User: The target is the reverse transcriptase RNase H-like domain-containing protein from Austropuccinia psidii MF-1.

Target sequence: MTEERSKAYEELINSLKNAPFLLIPGWKLPFKLYIDACGEGLGAALHQTQIINDKPVEGLIFFISRQIKPTEARYGASQMECLCLVWALEKLHCYLDETVFDVITDCNAGKSLLNMKAPNRHMLRWQIAIQKFRGNMTIVHKSGNIHKNANGLCRWSLANTPDNPA

Starting binder: DSEDREMYYELLEDIFMLIMRLSKRGGEKKAMLEEAAEETREIIKDASPSVKQGLLKWFQAQVAYAKKNGLQKRDPMYPELQKEVVKVLEEQ

Predicted starting complex, target first:
């Protein structure tokens, strides 16, 4: 295991030992869905800004992650972000239906997927999967601050792979 | 134990998805609590005592945090679902 992966693994384990206290969802308030993908995994964190003690506080509602499949390992960065978006929306669709939410990402791949005019058969399936959210989802490109919220989540799956010796 | 750690996070996610589903769907309070209890028992039925104890401690902390910070005012049913999960875990 490289020194970069060993450090990321230790940071994830430390984060889980200090497990964050989660906010209770306000189902009538807008959500933020942070997504990030890497060569090893997908991560998504659902956030919401709530008024706590008369101040706006953005906090974590829940997070999900999975490691990528072997067939997915050859995807480029843009395809991985699209995969991450599709996966997160499919996993959370029952919770995001009839809500208003932003998807926060550090690339424009999801927005490009949504507006793609001539998708191949594979991309068309992904485009169809996200179309039902067109009325209540806004995809927002933000660099910098998003990496830390979701970046550790996509690497969380390394700690849980069956092939990764303890 | 790495197997217990992996199972702990899988079951934690499963219970969270259950609570979120019931909270969003709504319904009669008694029916929601009964469903939470039944589904939680099924989720944890094969879990080791160490995993069950870890889940118990985690959800007890979440219930205490919600009460300390007045989060029940936003959705009073959500902490009741969390407490029901705690009750099931305490039965173990």
């Amino acid at each position: 295991m490289t020194e970069e992966r060993s450090k990321a693994y230790e940071e994830l384990i430390n984060s889980l030992k200090n497990a964050p206290f989660l906010l209770i969802p306000g189902w009538k308030l807008p959500f933020k869905l942070y997504i990030d993908a890497c060569g090893e995994g997908l991560g998504a964190a659902l956030h919401q800004t709530q008024i706590i003690n008369d101040k706006p506080v953005e906090g974590l509602i829940f997070f999900i992650s999975r490691q990528i499949k072997p067939t997915e390992a050859r995807y480029g960065a843009s395809q991985m972000e699209c995969l991450c978006l599709v996966w997160a929306l499919e996993k959370l669709h029952c919770y995001l239906d009839e809500t208003v939410f932003d998807v926060i990402t550090d690339c424009n791949a999801g927005k490009s997927l949504l507006n793609m005019k001539a998708p191949n058969r594979h991309m068309l399936r992904w485009q169809i999967a996200i179309q039902k959210f067109r009325g209540n989802m806004t995809i927002v490109h933000k660099s910098g601050n998003i990496h830390k919220n979701a970046n550790g989540l996509c690497r969380w799956s390394l700690a849980n792979t069956p092939d990764n010796p303890a | 134990d790495s197997e217990d750690r992996e199972m702990y996070y899988e079951l934690l996610e499963d219970i969270f998805m259950l609570i979120m589903r019931l909270s969003k769907r709504g319904g009669e309070k008694k029916a929601m609590l009964e469903e939470a209890a039944e589904e939680t028992r099924e989720i944890i039925k094969d879990a080791s005592p160490s995993v069950k104890q870890g889940l118990l401690k985690w959800f007890q902390a979440q219930v205490a945090y919600a009460k300390k910070n007045g989060l029940q005012k936003r959705d009073p049913m959500y902490p009741e679902l969390q407490k029901e999960v705690v009750k099931v875990l305490e039965e173990q």

All structures and binding outcomes here are computed predictions, not assay results.

Is predicted binding better after mutating the binder's phenylalanine 16 to glutamine, or not?

Reply: Better, yes, and this design becomes the reference. In helix 1, Gln16 lies against target Leu22 and Phe62, just as Phe16 does. Elsewhere, binder Gln62 gains a hydrogen bond to the backbone of target Pro20, and binder Arg74 reaches target Ile24. The slimmer side chain may let the binder settle more comfortably.

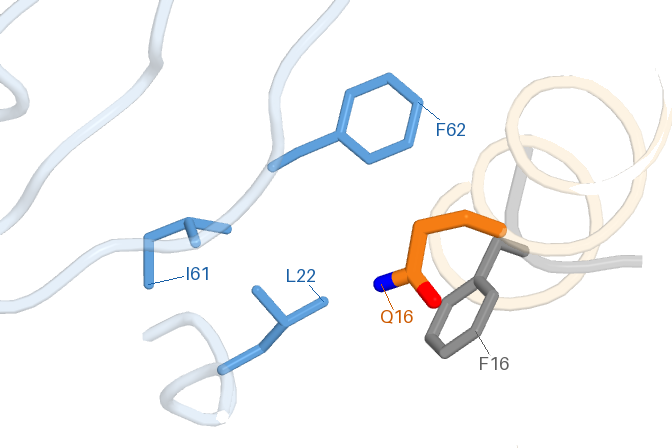
Phenylalanine 16 to glutamine, with the old side chain gray, the new one orange, and target Leu22, Ile61 and Phe62 blue. Dashes in these pictures mark polar contacts in a single prediction; the text goes by what most predictions agree on, which may be fewer bonds.

User: Should a design with glutamate 6 to tyrosine and methionine 17 to isoleucine bind worse than the reference?

Reply: Yes, far worse in the prediction. Both sit in helix 1, where position 6 hardly meets the target. Ile17 keeps target Phe62 and Lys91 but loses Met17's packing and backbone hydrogen bond with target Tyr95. A shorter, branched side chain may lack the reach, though neither mutation is isolated.

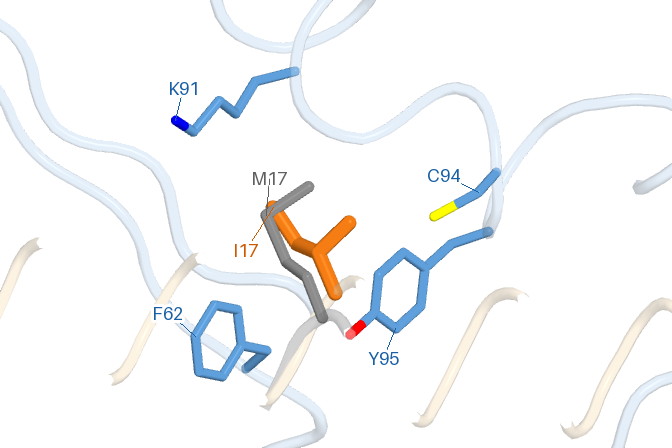
Methionine 17 to isoleucine, beside target Phe62, Lys91 and Tyr95.

User: Do glutamate 13 to asparagine and glycine 54 to alanine undermine what the reference does well?

Reply: Yes, they undermine predicted binding. In helix 1, Glu13 forms a salt bridge with target Lys91, hydrogen-bonds to the Ser65 backbone and touches Phe62 and Ile64. Shorter, neutral Asn13 retains only Phe62. Ala54 in helix 3 picks up target Leu12, apparently without compensating.

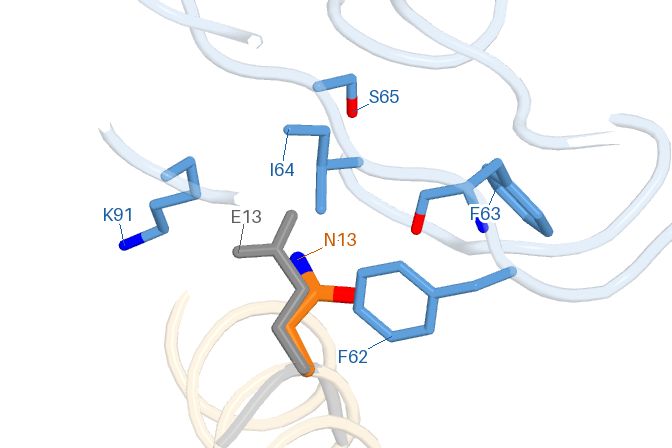
Glutamate 13 to asparagine, near target Phe62, Ser65 and Lys91.

User: Is the interaction likely to be reinforced by leucine 71 to phenylalanine and aspartate 75 to glutamate?

Reply: No, it is predicted to weaken. In this binder loop, Phe71 keeps target Leu23 and Ile24, and Glu75 leans more on Ile24. However, binder Arg74 trades its packing against target Ile24, Gly26 and Gln50 for a hydrogen bond to the Ile24 backbone. The larger neighbors may displace it.

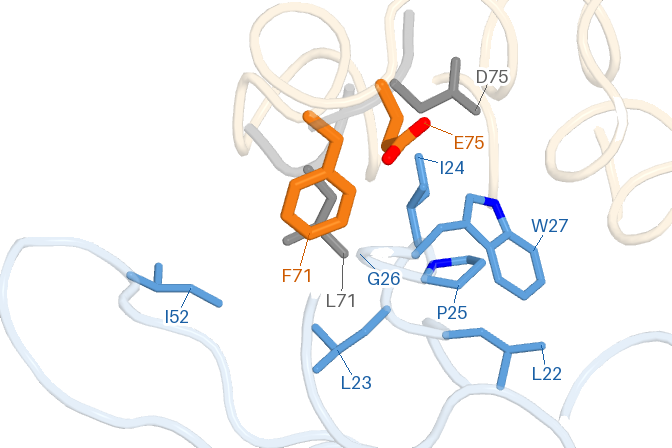
Leucine 71 to phenylalanine and aspartate 75 to glutamate, around target Leu23, Ile24 and Gly26.

User: Is binding better after glutamine 16 to leucine and tyrosine 78 to phenylalanine?

Reply: No, it is computed to be worse. Leu16 still meets target Leu22 and Phe62, and Phe78 in helix 4 still meets target Ile24 and Pro25. Binder Met20 even gains Pro25. Both mutations remove polar groups, but the contacts do not explain the decline.

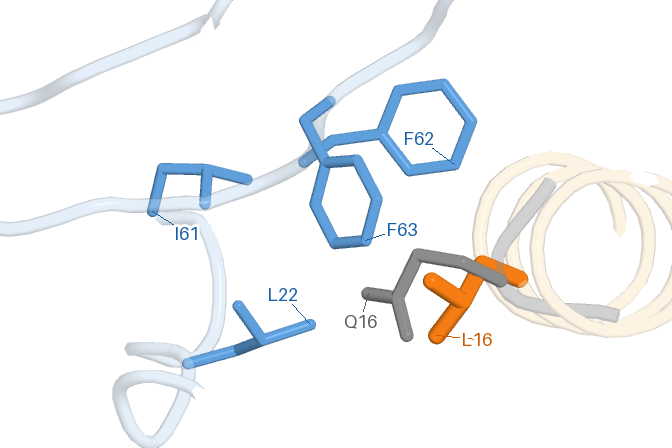
Glutamine 16 to leucine, beside target Leu22 and Phe62.

User: We are deciding which designs to keep, so should tyrosine 65 to isoleucine with tyrosine 78 to methionine bind worse than the reference?

Reply: Yes, it is predicted to be far worse. In the reference, Tyr65 in helix 3 rests on target Phe21, and binder Tyr78 covers target Ile24 and Pro25. The variant cannot be placed reliably, so its contacts are unknown. Losing both broad aromatic faces may remove important support.

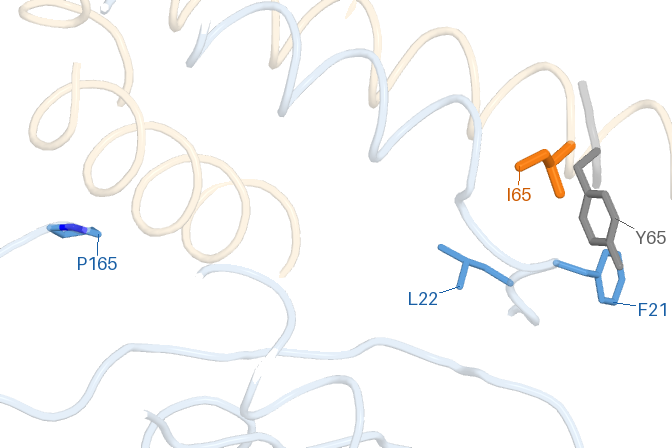
Tyrosine 65 to isoleucine, with target Phe21 and Leu22.

User: Does tyrosine 9 to asparagine undermine the reference?

Reply: No, predicted binding keeps pace, though the reference retains tyrosine. Tyr9 in helix 1 lies along target Trp156, Ser157 and Leu158, whereas Asn9 only grazes Ser157. That ring's packing therefore seems dispensable.

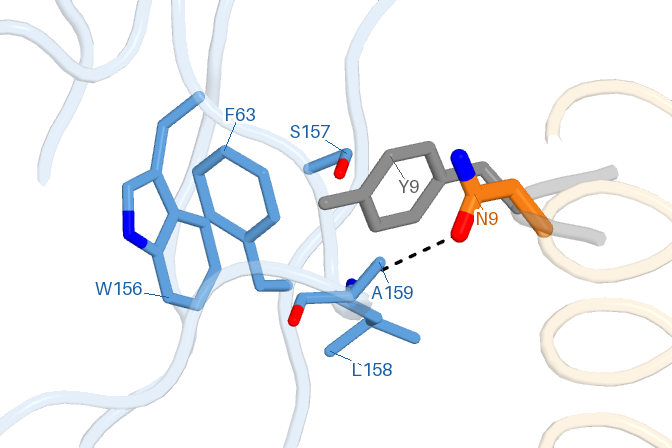
Tyrosine 9 to asparagine, near target Trp156, Ser157 and Leu158.

User: Are alanine 61 to glycine and glutamine 62 to arginine likely to reinforce the interaction?

Reply: No, they are expected to undermine it severely. Both original helix 3 residues touch target Phe21, and binder Gln62 hydrogen-bonds to the target backbone at Pro20 and Leu22. No dependable bound arrangement emerges for the variant. Glycine may loosen the helix, and arginine may be too long for those bonds.

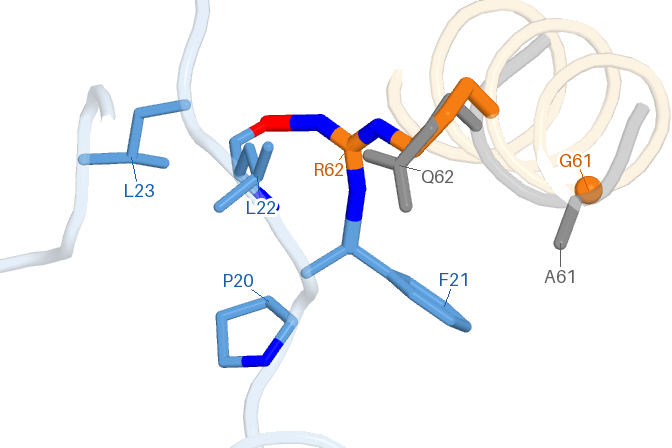
Alanine 61 to glycine and glutamine 62 to arginine, with target Pro20, Phe21 and Leu22.

User: Is binding better after serine 50 to lysine and arginine 74 to isoleucine, or not?

Reply: Better, yes, by prediction, and both join Gln16 in the reference. Position 50 in helix 3 makes little contact either way. In the loop, Ile74 keeps target Ile24 and Gln50 but gives up Pro25, Gly26 and the hydrogen bond to Gln50. Binder Tyr8 also leaves target Leu16. A compact hydrophobic residue may suit target Ile24, but the contacts alone do not explain the gain.

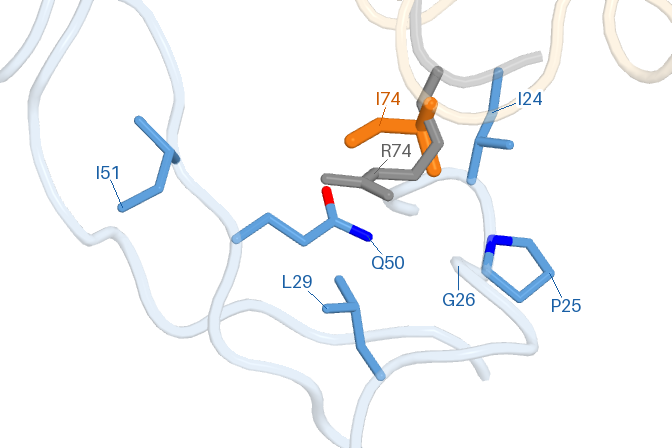
Arginine 74 to isoleucine, beside target Ile24, Pro25 and Gln50.

User: Should the lysine 24 to arginine design bind worse than this reference?

Reply: Yes, modelled binding is worse. Lys24 in helix 1 lies against target Trp27 and Tyr95 and hydrogen-bonds to the backbones of Cys94, Tyr95 and Asp97. Arg24 keeps only Trp27 and the Asp97 bond. The charge is unchanged, so lysine's compact tip probably fits these backbone carbonyls better than arginine's flat one.

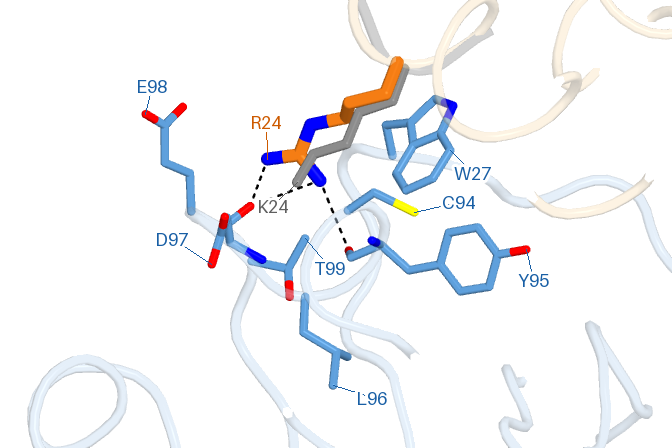
Lysine 24 to arginine, with target Trp27, Cys94, Tyr95 and Asp97.

User: Do glutamate 6 to arginine and leucine 71 to tyrosine undermine what the reference achieves?

Reply: Yes, predicted binding suffers. Neither residue at position 6 holds a lasting contact. Tyr71 keeps target Leu23 and Ile52 but exchanges Ile24 for Phe21. Both designs with an aromatic residue here fare worse, hinting that leucine fits better, although each carries another mutation.

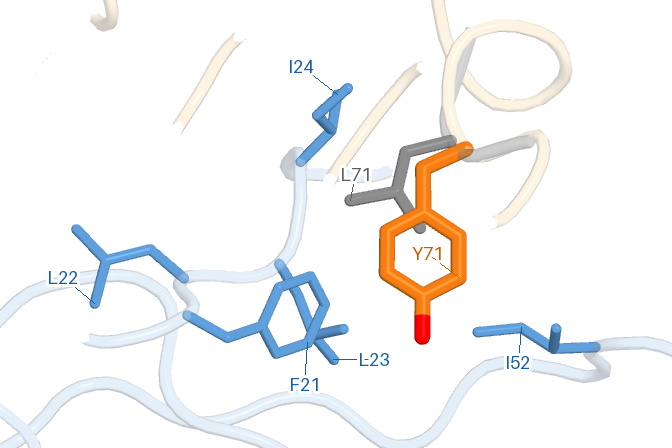
Leucine 71 to tyrosine, among target Phe21, Leu23, Ile24 and Ile52.

User: Is the interaction likely to be reinforced by tyrosine 65 to serine and lysine 68 to asparagine?

Reply: No, the prediction has it weakened. Position 68 in helix 3 has no stable contact either way. Little Ser65 only brushes target Phe21, and binder Ala61 and Gln62 lose that ring, although Asn69 reaches it. Gln62 also swaps its hydrogen bond to target Leu22 for packing. A ring at 65 may brace this whole patch.

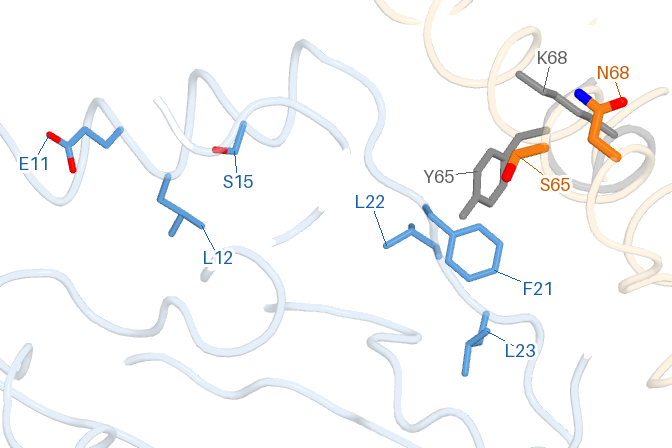
Tyrosine 65 to serine and lysine 68 to asparagine, near target Phe21 and Leu22.

User: Is binding better after tyrosine 9 to asparagine together with tyrosine 65 to phenylalanine?

Reply: Yes, it is predicted to be better, and both enter the reference. Phe65 keeps target Phe21 and adds Leu12, Ser15 and Leu16, plausibly because a ring without a hydroxyl suits this largely hydrophobic surface. Binder Asn69 also reaches target Leu12. Asn9 keeps target Ala159 and adds a hydrogen bond to Ser157, while binder Tyr8 and Leu12 gain target Ala159 and Leu158, respectively. Asn9 alone is neutral in an earlier reference, which points toward Phe65, though the two may cooperate.

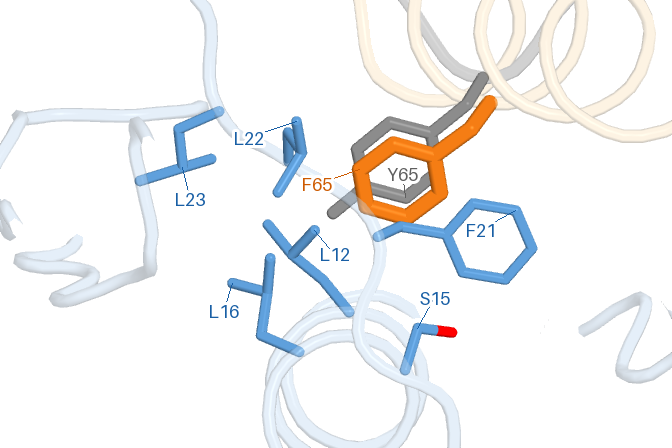
Tyrosine 65 to phenylalanine, among target Leu12, Ser15, Leu16 and Phe21.

User: Should a design with lysine 24 to arginine and aspartate 75 to histidine bind worse than the reference?

Reply: Yes, far worse by prediction. Arg24 keeps target Trp27 and the backbone bonds to Cys94 and Asp97, but again loses Tyr95. Binder Met17 loses its bond to Tyr95 and trades target Lys91 for Leu92, while binder Met20 leaves target Ile61. His75, like aspartate, only skims the target. Arginine probably contributes, given its effect alone, but histidine may add to the damage.

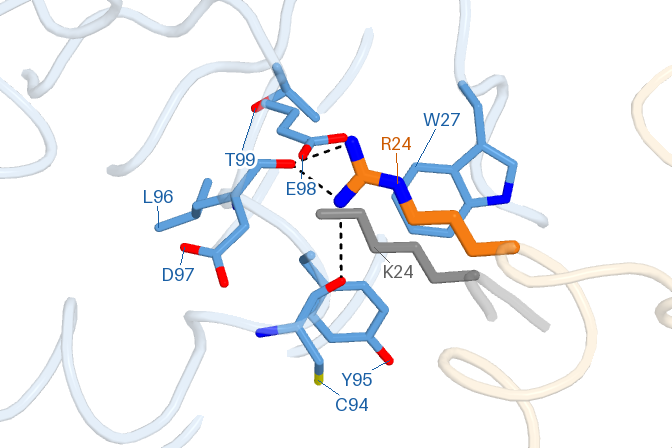
Lysine 24 to arginine, beside target Trp27, Tyr95 and Asp97.

User: Do tyrosine 8 to valine and lysine 24 to tyrosine undermine the reference?

Reply: Yes, they undermine computed binding. Val8 in helix 1 loses target Ala159. Tyr24 lies against target Trp27, Cys94 and Tyr95, but of lysine's backbone bonds it keeps only that to Cys94. The binder shifts, separating its Asn9, Met20 and Phe65 from target Ala159, Ile61 and Leu12, respectively. Aromatic packing seems a poor substitute for lysine's bonding, though Val8 may share responsibility.

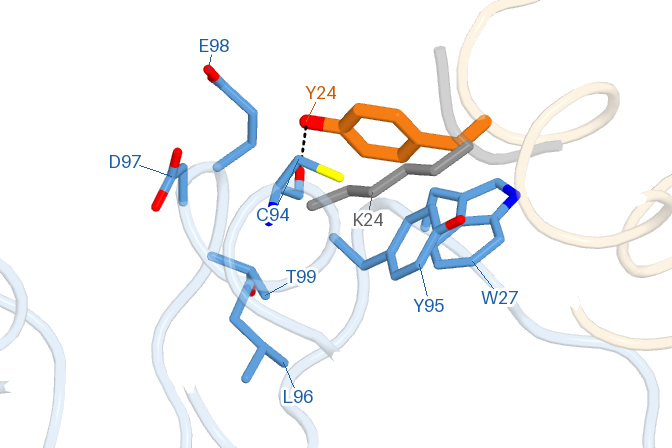
Lysine 24 to tyrosine, near target Trp27, Cys94 and Tyr95.

User: Which design is best overall, and what does this target want from a binder?

Reply: The best carries tyrosine 9 to asparagine, phenylalanine 16 to glutamine, serine 50 to lysine, tyrosine 65 to phenylalanine and arginine 74 to isoleucine. It is predicted to bind far better than the start, with a confidently modelled interface.

Its sequence: DSEDREMYNELLEDIQMLIMRLSKRGGEKKAMLEEAAEETREIIKDASPKVKQGLLKWFQAQVAFAKKNGLQKIDPMYPELQKEVVKVLEEQ

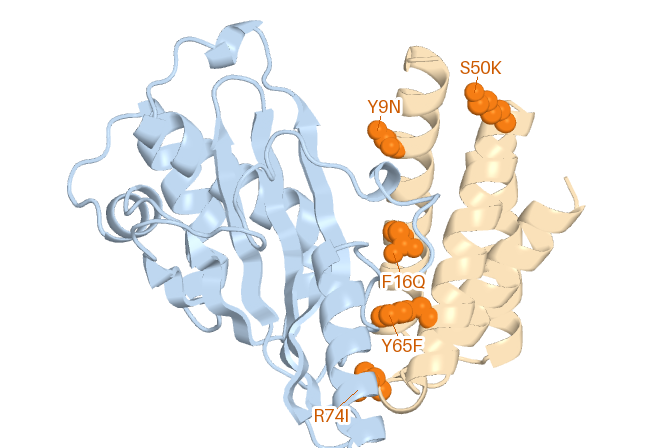
The whole final complex, with the target pale blue, the binder pale orange and side chains that differ from the start as orange spheres.

In helix 1, the predictions favor an acidic Glu13 opposite target Lys91, a long, flexible Met17 reaching target Tyr95, and Lys24 bonding to the target backbone at Cys94, Tyr95 and Asp97. Glutamine suits position 16 better than phenylalanine, and position 9 needs no ring.

In helix 3, they favor a nonpolar ring at 65 against target Leu12, Leu16 and Phe21, supported by binder Ala61 and the hydrogen bonding of Gln62. Around target Ile24, they favor aliphatic residues at binder positions 71 and 74, alongside Tyr78.

They most clearly disfavor arginine at 24. On the less certain evidence of paired mutations, they also discourage tyrosine at 24, a short neutral residue at 13, branching at 17, glycine at 61 with arginine at 62, losing the ring at 65, and adding one at 71.